# Tuning a helical minibinder against a JAB domain-containing protein

The surface this binder covers consists of two helical stretches and their adjoining loops on a JAB domain-containing protein from Pseudomonadota. Hydrophobic side chains lie across it, with charged ones around them. The 86-residue minibinder meets this surface with its first and third helices. All structures and binding outcomes described here come from computational prediction, and none has been measured.

Target sequence: MNRTTIYREPETAKAPEIEIHYKTAVRPAQRPQIQNAPDVYNIMTENGEMSRNMEYKELFYALYLNQANKLLALHKIGEGTTTAAPVDVKFIMQGAIMTNAAALIVCHNHPSGSTSPSRNDKLLTEKIRQAAELFDIRLTDSVIITADNYFSFVEEGII

Starting binder sequence: SYSPEALRLMDIIGNLAKRMLAKFNPEMRAKVEPELAAMVKEHMDRVKAAKDGEEQERVLMELIAKMVNLFYDSLIKQIAEEKARS

Structure prediction before any mutation:
């Protein structure tokens, strides 16, 4: 029974129903607010596994947000090869449900340093958007990051 | 008898089922709807037999995952069939 515990806000300090388990331990009052793609970049470059692998291999993460765009959980979905990593959308949606998310952002890196989305990146983003819509959850952005830069689907008008 | 979280998950499942079926053409819906109904019944029987809320929630999350799989498997088939007709 080794499930990743996903944070829910406790109603009191004495009645913990579900405890947050970020990859970094963050208290509810200190949840980062994500307003834009640079915020995503900063959070992901502070993530040790992403930092260590930024130029080595693809990692794919989901970021679950409440209605106020505060980060509820950071969820590693997969890691890939030089082609698009297989991403299991059901795991993304399970994490969103477990966190009671109102919105989600997805983020992956390109080890090559190119921020240009591939055709597969675009198709996967649309697949995730459609799945989130079934659950009445917004996909607010898809962000590609590199050591030096980022590409935001929202900033570039793709979604 | 159901935990508050289980009730929330049941509501999500009901809305998910409706939204899934709305995405399919009539031919695909005719195939998916009975399979979805059987899947929901099987899991709801397990929820009714569950000993506590944690087990209820685990079974309901399993159902949601299976519904998402059914959706994408069926959507892929629908797209392929529509492509073959054009």
């Amino acid at each position: 029974m080794n499930r990743t515990t996903i944070y829910r806000e406790p109603e009191t300090a004495k009645a913990p129903e579900i405890e947050i388990h970020y990859k970094t331990a963050v208290r509810p009052a200190q949840r980062p607010q994500i307003q834009n793609a640079p915020d995503v970049y900063n959070i992901m470059t502070e993530n040790g596994e992403m930092s260590r692998n930024m130029e080595y291999k693809e990692l794919f993460y989901a970021l679950y947000l409440n209605q106020a765009n505060k980060l509820l959980a950071l969820h590693k979905i997969g890691e890939g090869t030089t082609t698009a990593a297989p991403v299991d959308v059901k795991f993304i949606m399970q994490g969103a449900i477990m966190t009671n998310a109102a919105a989600l952002i997805v983020c992956h890196n390109h080890p090559s340093g190119s921020t240009s989305p591939s055709r597969n990146d675009k198709l996967l983003t649309e697949k995730i958007r459609q799945a989130a819509e079934l659950f009445d959850i917004r996909l607010t952005d898809s962000v590609i990051i590199t050591a030096d830069n980022y590409f935001s689907f929202v900033e570039e008008g793709i979604i | 008898s159901y935990s508050p979280e289980a009730l929330r998950l049941m509501d999500i499942i009901g809305n998910l089922a409706k939204r899934m079926l709305a995405k399919f053409n009539p031919e695909m819906r005719a195939k998916v709807e009975p399979e979805l109904a059987a899947m929901v019944k099987e899991h709801m029987d397990r929820v009714k037999a569950a000993k506590d809320g944690e087990e209820q929630e685990r079974v309901l999350m399993e159902l949601i995952a299976k519904m998402v799989n059914l959706f994408y498997d069926s959507l892929i088939k629908q797209i392929a069939e529509e492509k073959a007709r054009s």

One target stretch presents Val89, Lys90, Gln94, Ile97 and Met98, and the other presents Lys127, Ala131, Glu133, Leu134 and Phe135. Each candidate makes a single change to the current lead, the best design so far, and is compared with it.

## Helix 3 near target Lys90

The V68R mutation severely compromises predicted affinity for the target. In the starting design, binder Val68 sits on helix 3 against target Phe135 and Lys90. With arginine there, the binder cannot be placed on the target with confidence, so its new contacts are unknown. A long, positively charged side chain is plausibly a poor fit between an aromatic ring and a lysine. The starting design remains the current lead.

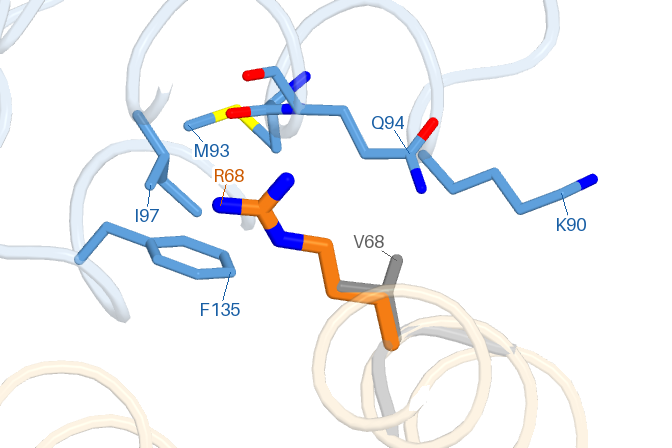
V68R laid onto the earlier design's pose, with the old side chain in gray, the new one in orange, and target Lys90, Met93, Gln94, Ile97 and Phe135 in blue. Dashes in these pictures mark polar contacts in a single prediction; the text goes by what most predictions agree on, which may be fewer bonds.

The binder is changed by N69D, and what follows for predicted binding is a large enhancement. Asn69, on helix 3, simply rests against target Lys90. Aspartate has nearly the same shape, so it keeps that contact while its negative charge adds a salt bridge to the lysine. It also comes close to the like-charged target Asp88, but the attraction apparently outweighs any repulsion. N69D is carried forward into the current lead.

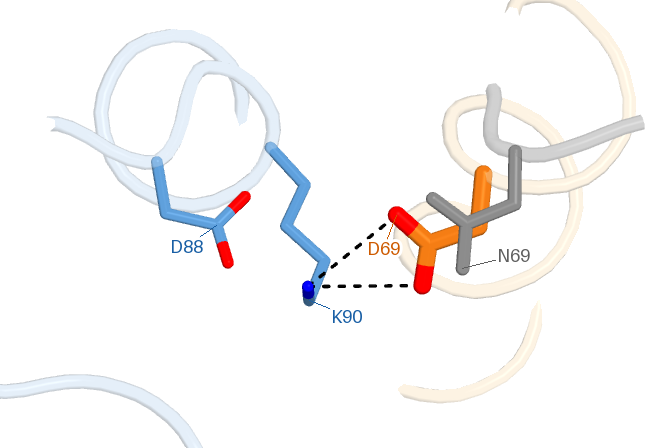
N69D with target Asp88 and Lys90.

## The edges of the interface

K23G seems, in the model, to diminish affinity. Binder Lys23, on helix 1, forms a salt bridge with target Glu133 and lies against Leu134, whereas glycine makes no lasting contact. Glycine also tends to destabilize helices, so the cost could come from the loss of the whole side chain or from a looser backbone, and need not reflect the charge. Lys23 stays.

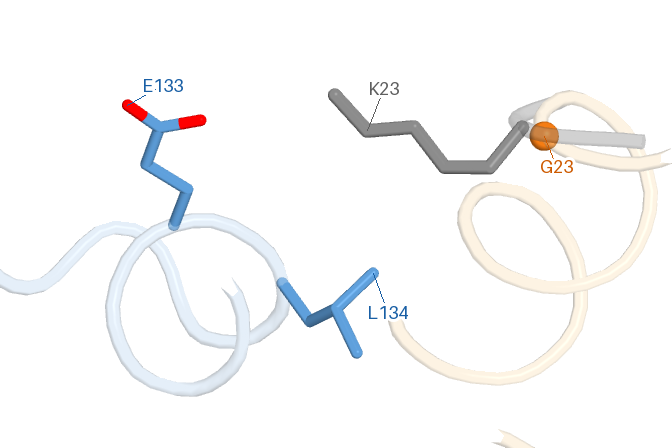
K23G with target Glu133 and Leu134.

With I76E installed, the design is predicted to be a superior binder. Position 76 lies farther along helix 3, and neither isoleucine nor glutamate holds a steady contact with the target. The contacts therefore do not explain the gain, although glutamate may be more comfortable in a position open to water. The current lead now carries both N69D and I76E.

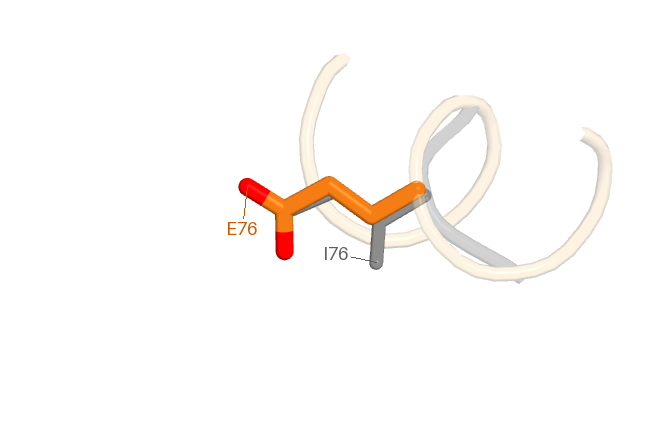
I76E, with no target residue close enough to be drawn.

## Polar contacts on helices 3 and 1

For binding to the target, D69N is predicted to be very harmful. This change restores the original asparagine while keeping Glu76. The salt bridge with target Lys90 disappears, and the neutral amide only grazes the lysine. Removing the like charge near target Asp88 does not make up for this. Because the two side chains are so similar in shape, the comparison points to the charge as the useful feature, and Asp69 is retained.

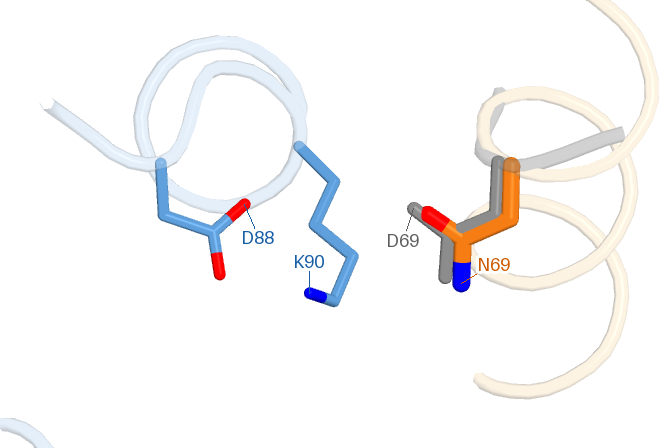
D69N with target Asp88 and Lys90.

The R8H mutation compromises modelled affinity for the target. Binder Arg8, near the start of helix 1, donates a hydrogen bond to the backbone of target Ile97. Histidine makes no stable contact at all. It is shorter and less flexible than arginine, and probably cannot bring a donor within reach of that backbone. The current lead keeps Arg8.

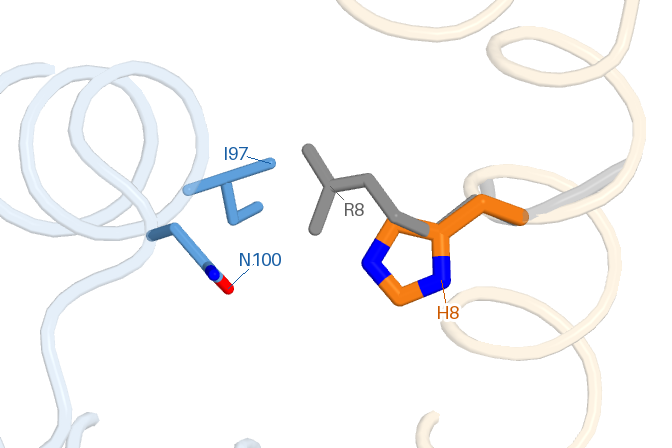
R8H with target Ile97 and Asn100.

## Helix 1 along target Leu134 and Phe135

The binder is changed by R19Y, and the expected result is a severe impairment of binding. In the current lead, Arg19 lies against target Leu134 and Asp136 and hydrogen-bonds to the Leu134 backbone. The tyrosine variant yields no reliable binding arrangement. One possible reason is that a broad, rigid ring cannot be accommodated where the flexible arginine chain fits. The change is dropped.

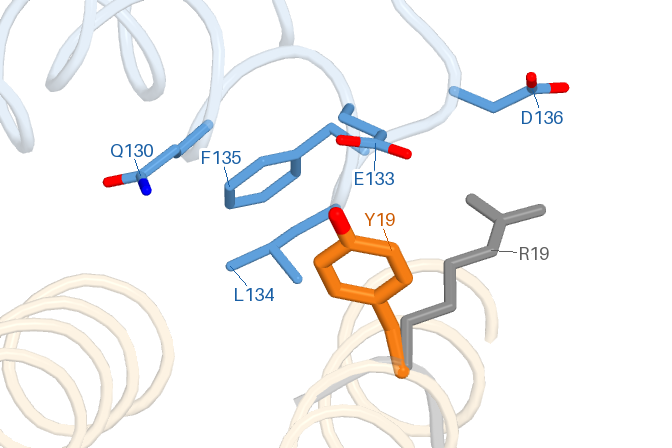
R19Y laid onto the earlier design's pose, with target Gln130, Glu133, Leu134, Phe135 and Asp136.

I12L seems to diminish predicted affinity sharply. Binder Ile12, on helix 1, nestles against target Ile97 and Phe135, and leucine touches the same residues, so the contacts alone do not account for the drop. The two side chains are isomers that branch at different carbons, which suggests that this hydrophobic patch is sensitive to exact shape. Ile12 stays.

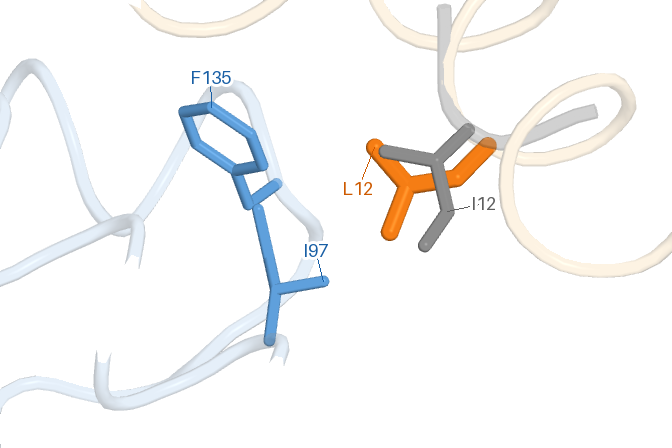
I12L with target Ile97 and Phe135.

## The contact face of helix 3

With A65H installed, the design is expected to be an equivalent binder. Ala65 touches target Lys90. Histidine keeps that contact, reaches Phe91 and forms a hydrogen bond with Gln94. Elsewhere, binder Met61 loses its backbone hydrogen bond to Gln94, binder Tyr72 no longer rests on target Ala131, and binder Asp69 is no longer close to Asp88. The gains and losses may cancel, a reminder that new contacts need not add up to a better interface. The current lead is unchanged.

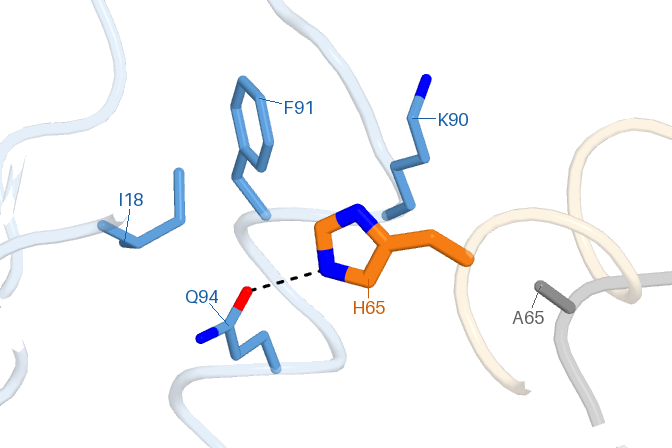
A65H with target Ile18, Lys90, Phe91 and Gln94.

For binding to the target, A65V is computed to be harmful. Valine still touches target Lys90, but unlike histidine it gains no new partner. Meanwhile, binder Ile12 loses contact with target Ile97, and binder Met61 loses both its contact with Met98 and its backbone hydrogen bond to Gln94. Size alone is an unlikely cause, since the larger histidine is tolerated. Valine branches right next to the backbone, which may nudge the helix out of place. Ala65 is kept.

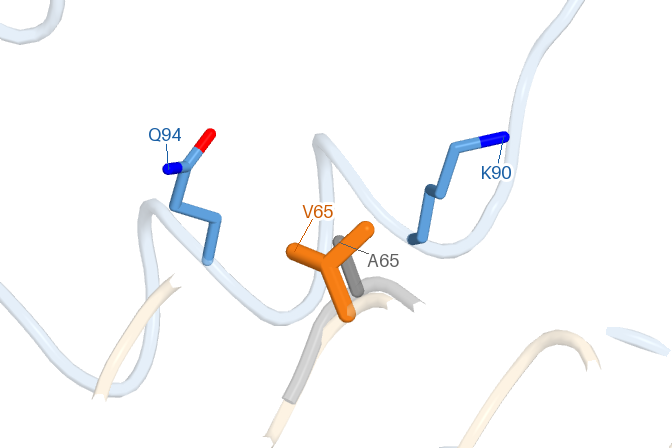
A65V with target Lys90 and Gln94.

The F71Y mutation is predicted to spare affinity for the target. Binder Phe71 leans on target Leu134, and tyrosine does the same. The ring appears to supply the contact, while the added hydroxyl finds no partner on the target and causes no evident trouble. With nothing gained, the current lead keeps Phe71.

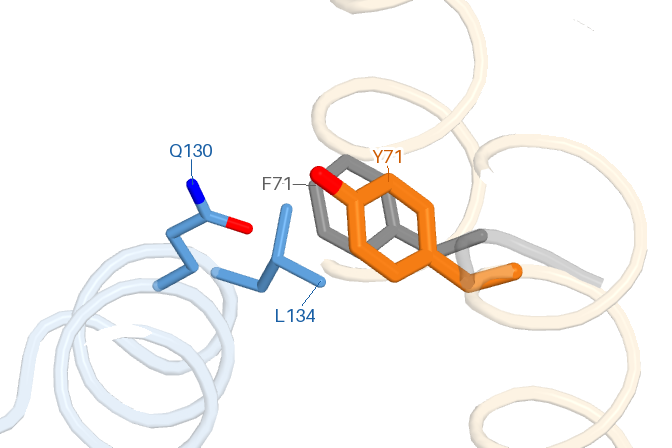
F71Y with target Gln130 and Leu134.

The binder is changed by V68E, and what follows in the model is impaired binding. Like valine, glutamate contacts target Lys90 and Phe135, but it forms no salt bridge with the lysine. Binder Arg8 gains a contact with target Asn100, and binder Arg19 gains a salt bridge with Asp136. Against that, binder Ile12 parts from Ile97, Ala65 parts from Lys90, and Met61 loses its backbone hydrogen bond to Gln94. A charged group beside Phe135 probably disturbs the hydrophobic center more than the peripheral gains can repay. Val68 stays.

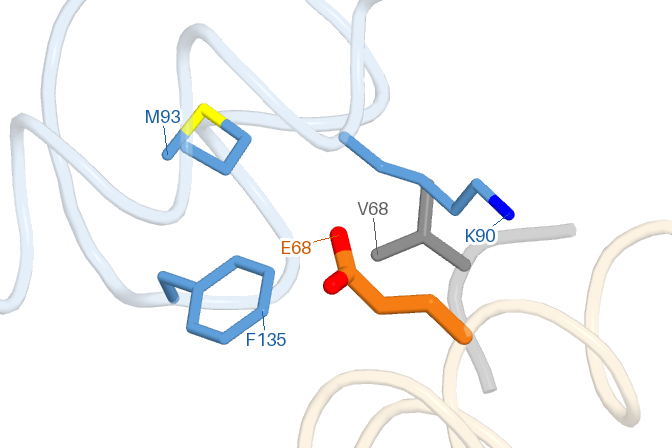
V68E with target Lys90, Met93 and Phe135.

V68A seems to diminish computed affinity drastically. Alanine is nonpolar but lacks the methyl branches with which valine meets target Lys90 and Phe135, and the variant has no trustworthy placement on the target. Together with the arginine and glutamate candidates, this suggests that position 68 needs both hydrophobic character and enough volume to fill its space. The current lead is unchanged.

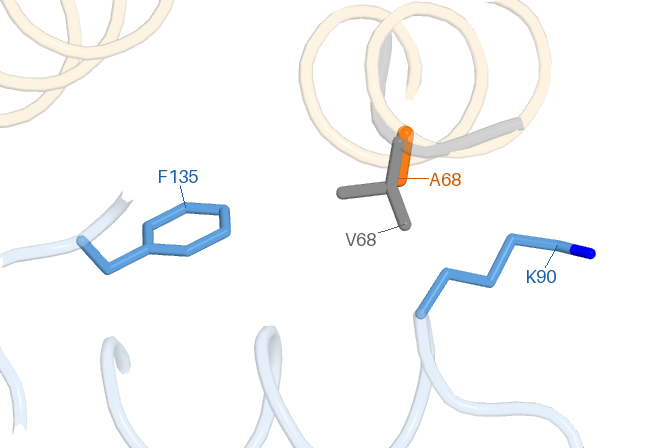
V68A laid onto the earlier design's pose, with target Lys90 and Phe135.

With D69E installed, the design is predicted to be a far inferior binder. Glutamate has the same charge as aspartate and just one more methylene group, yet it holds no steady contact with the target, and the salt bridge to Lys90 is gone. The longer chain presumably puts the carboxylate in the wrong place. Asparagine offers the shape without the charge and glutamate the charge without the shape, so this site appears to need both. Asp69 is retained.

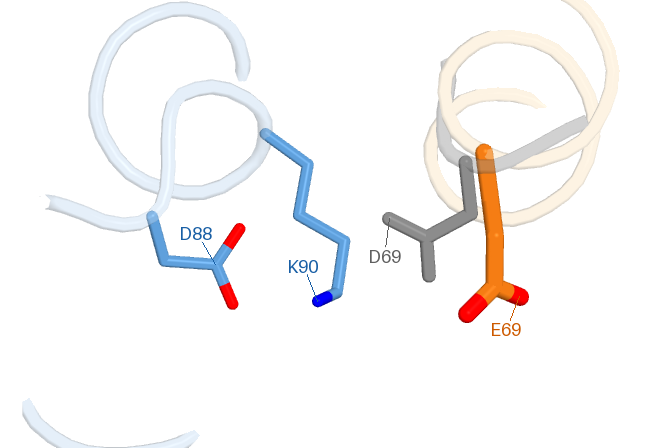
D69E with target Asp88 and Lys90.

## Helix 1 near target Glu133 and Asp136

For binding to the target, K23N is expected to be inconsequential. Asparagine gives up the lysine's salt bridge with target Glu133 and only brushes Leu134, while binder Phe71 gains a contact with target Gln130. The salt bridge thus looks dispensable, as exposed ones often are. The earlier loss with glycine more likely reflects the absence of a side chain or the added backbone flexibility. The current lead keeps Lys23.

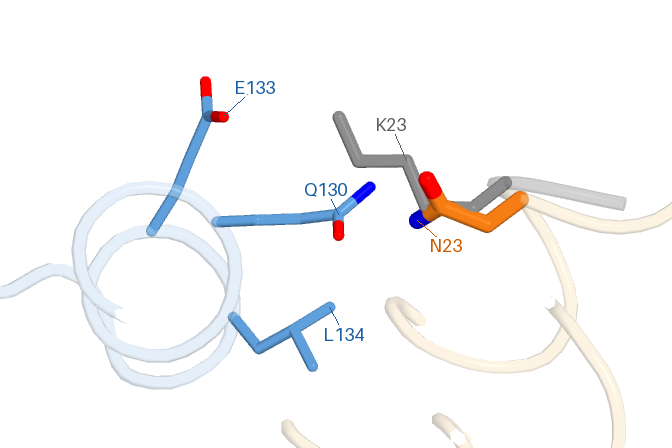
K23N with target Gln130, Glu133 and Leu134.

The R19I mutation spares predicted affinity, although the binder sits differently on the target. Isoleucine loses the arginine's hydrogen bond and side-chain contact with target Leu134 and makes only a glancing contact with Asp136. Losing the arginine therefore may not be enough to explain the tyrosine result, and the bulk of the ring remains a plausible cause. Because the pose shifts, this candidate does not show that isoleucine suits the original arrangement. Arg19 stays.

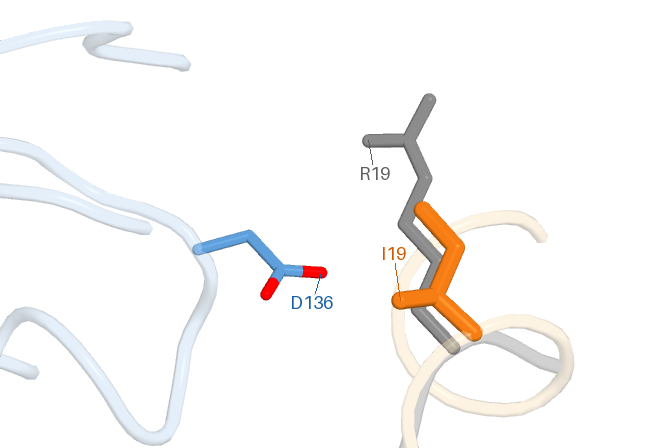
R19I with target Asp136, showing the old binder laid onto the new pose.

## The assembled interface

The best design overall carries N69D and I76E. It is predicted to bind far better than the starting design, and its interface is modelled with confidence.

Final binder sequence: SYSPEALRLMDIIGNLAKRMLAKFNPEMRAKVEPELAAMVKEHMDRVKAAKDGEEQERVLMELIAKMVDLFYDSLEKQIAEEKARS

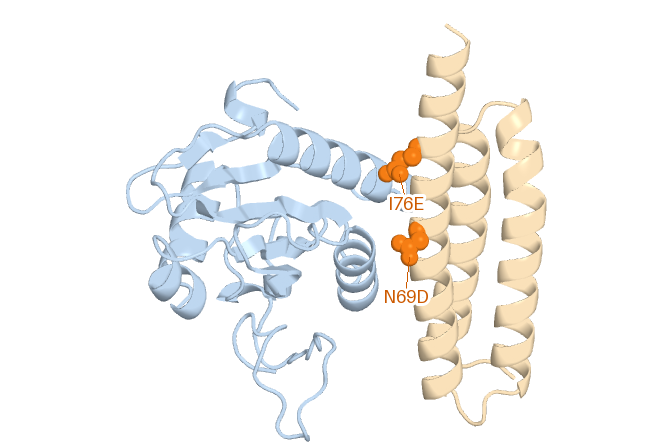
The whole final complex, with the target in pale blue, the binder in pale orange, and the side chains that differ from the start as orange spheres.

## What this target wants from a binder

The predictions favor a closely fitted hydrophobic center over target Ile97, Leu134 and Phe135. Isoleucine is preferred to leucine at binder position 12, valine is preferred to every alternative tried at 68, and either phenylalanine or tyrosine serves at 71. Binder Leu16, Met61 and Ile64 also cover this patch, and binder Tyr72 contacts target Val89 and hydrogen-bonds to the backbone of Lys127 and Ala131. No candidate tests those positions.

Around that center, the predictions favor a short, negatively charged aspartate at binder position 69 to pair with target Lys90, and a long hydrogen-bond donor, arginine, at 8 to reach the Ile97 backbone. Glutamate is favored over isoleucine at 76, for reasons the contacts do not reveal. There is more freedom at binder position 23, which accepts lysine or asparagine, and at 65, which accepts alanine or histidine. Position 19 takes arginine, or isoleucine with a different pose.

The predictions argue against charge or lost volume at binder position 68, a neutral or longer side chain at 69, histidine at 8, tyrosine at 19, glycine at 23 and valine at 65. On this surface, even conservative swaps such as isoleucine to leucine or aspartate to glutamate can carry a large predicted cost.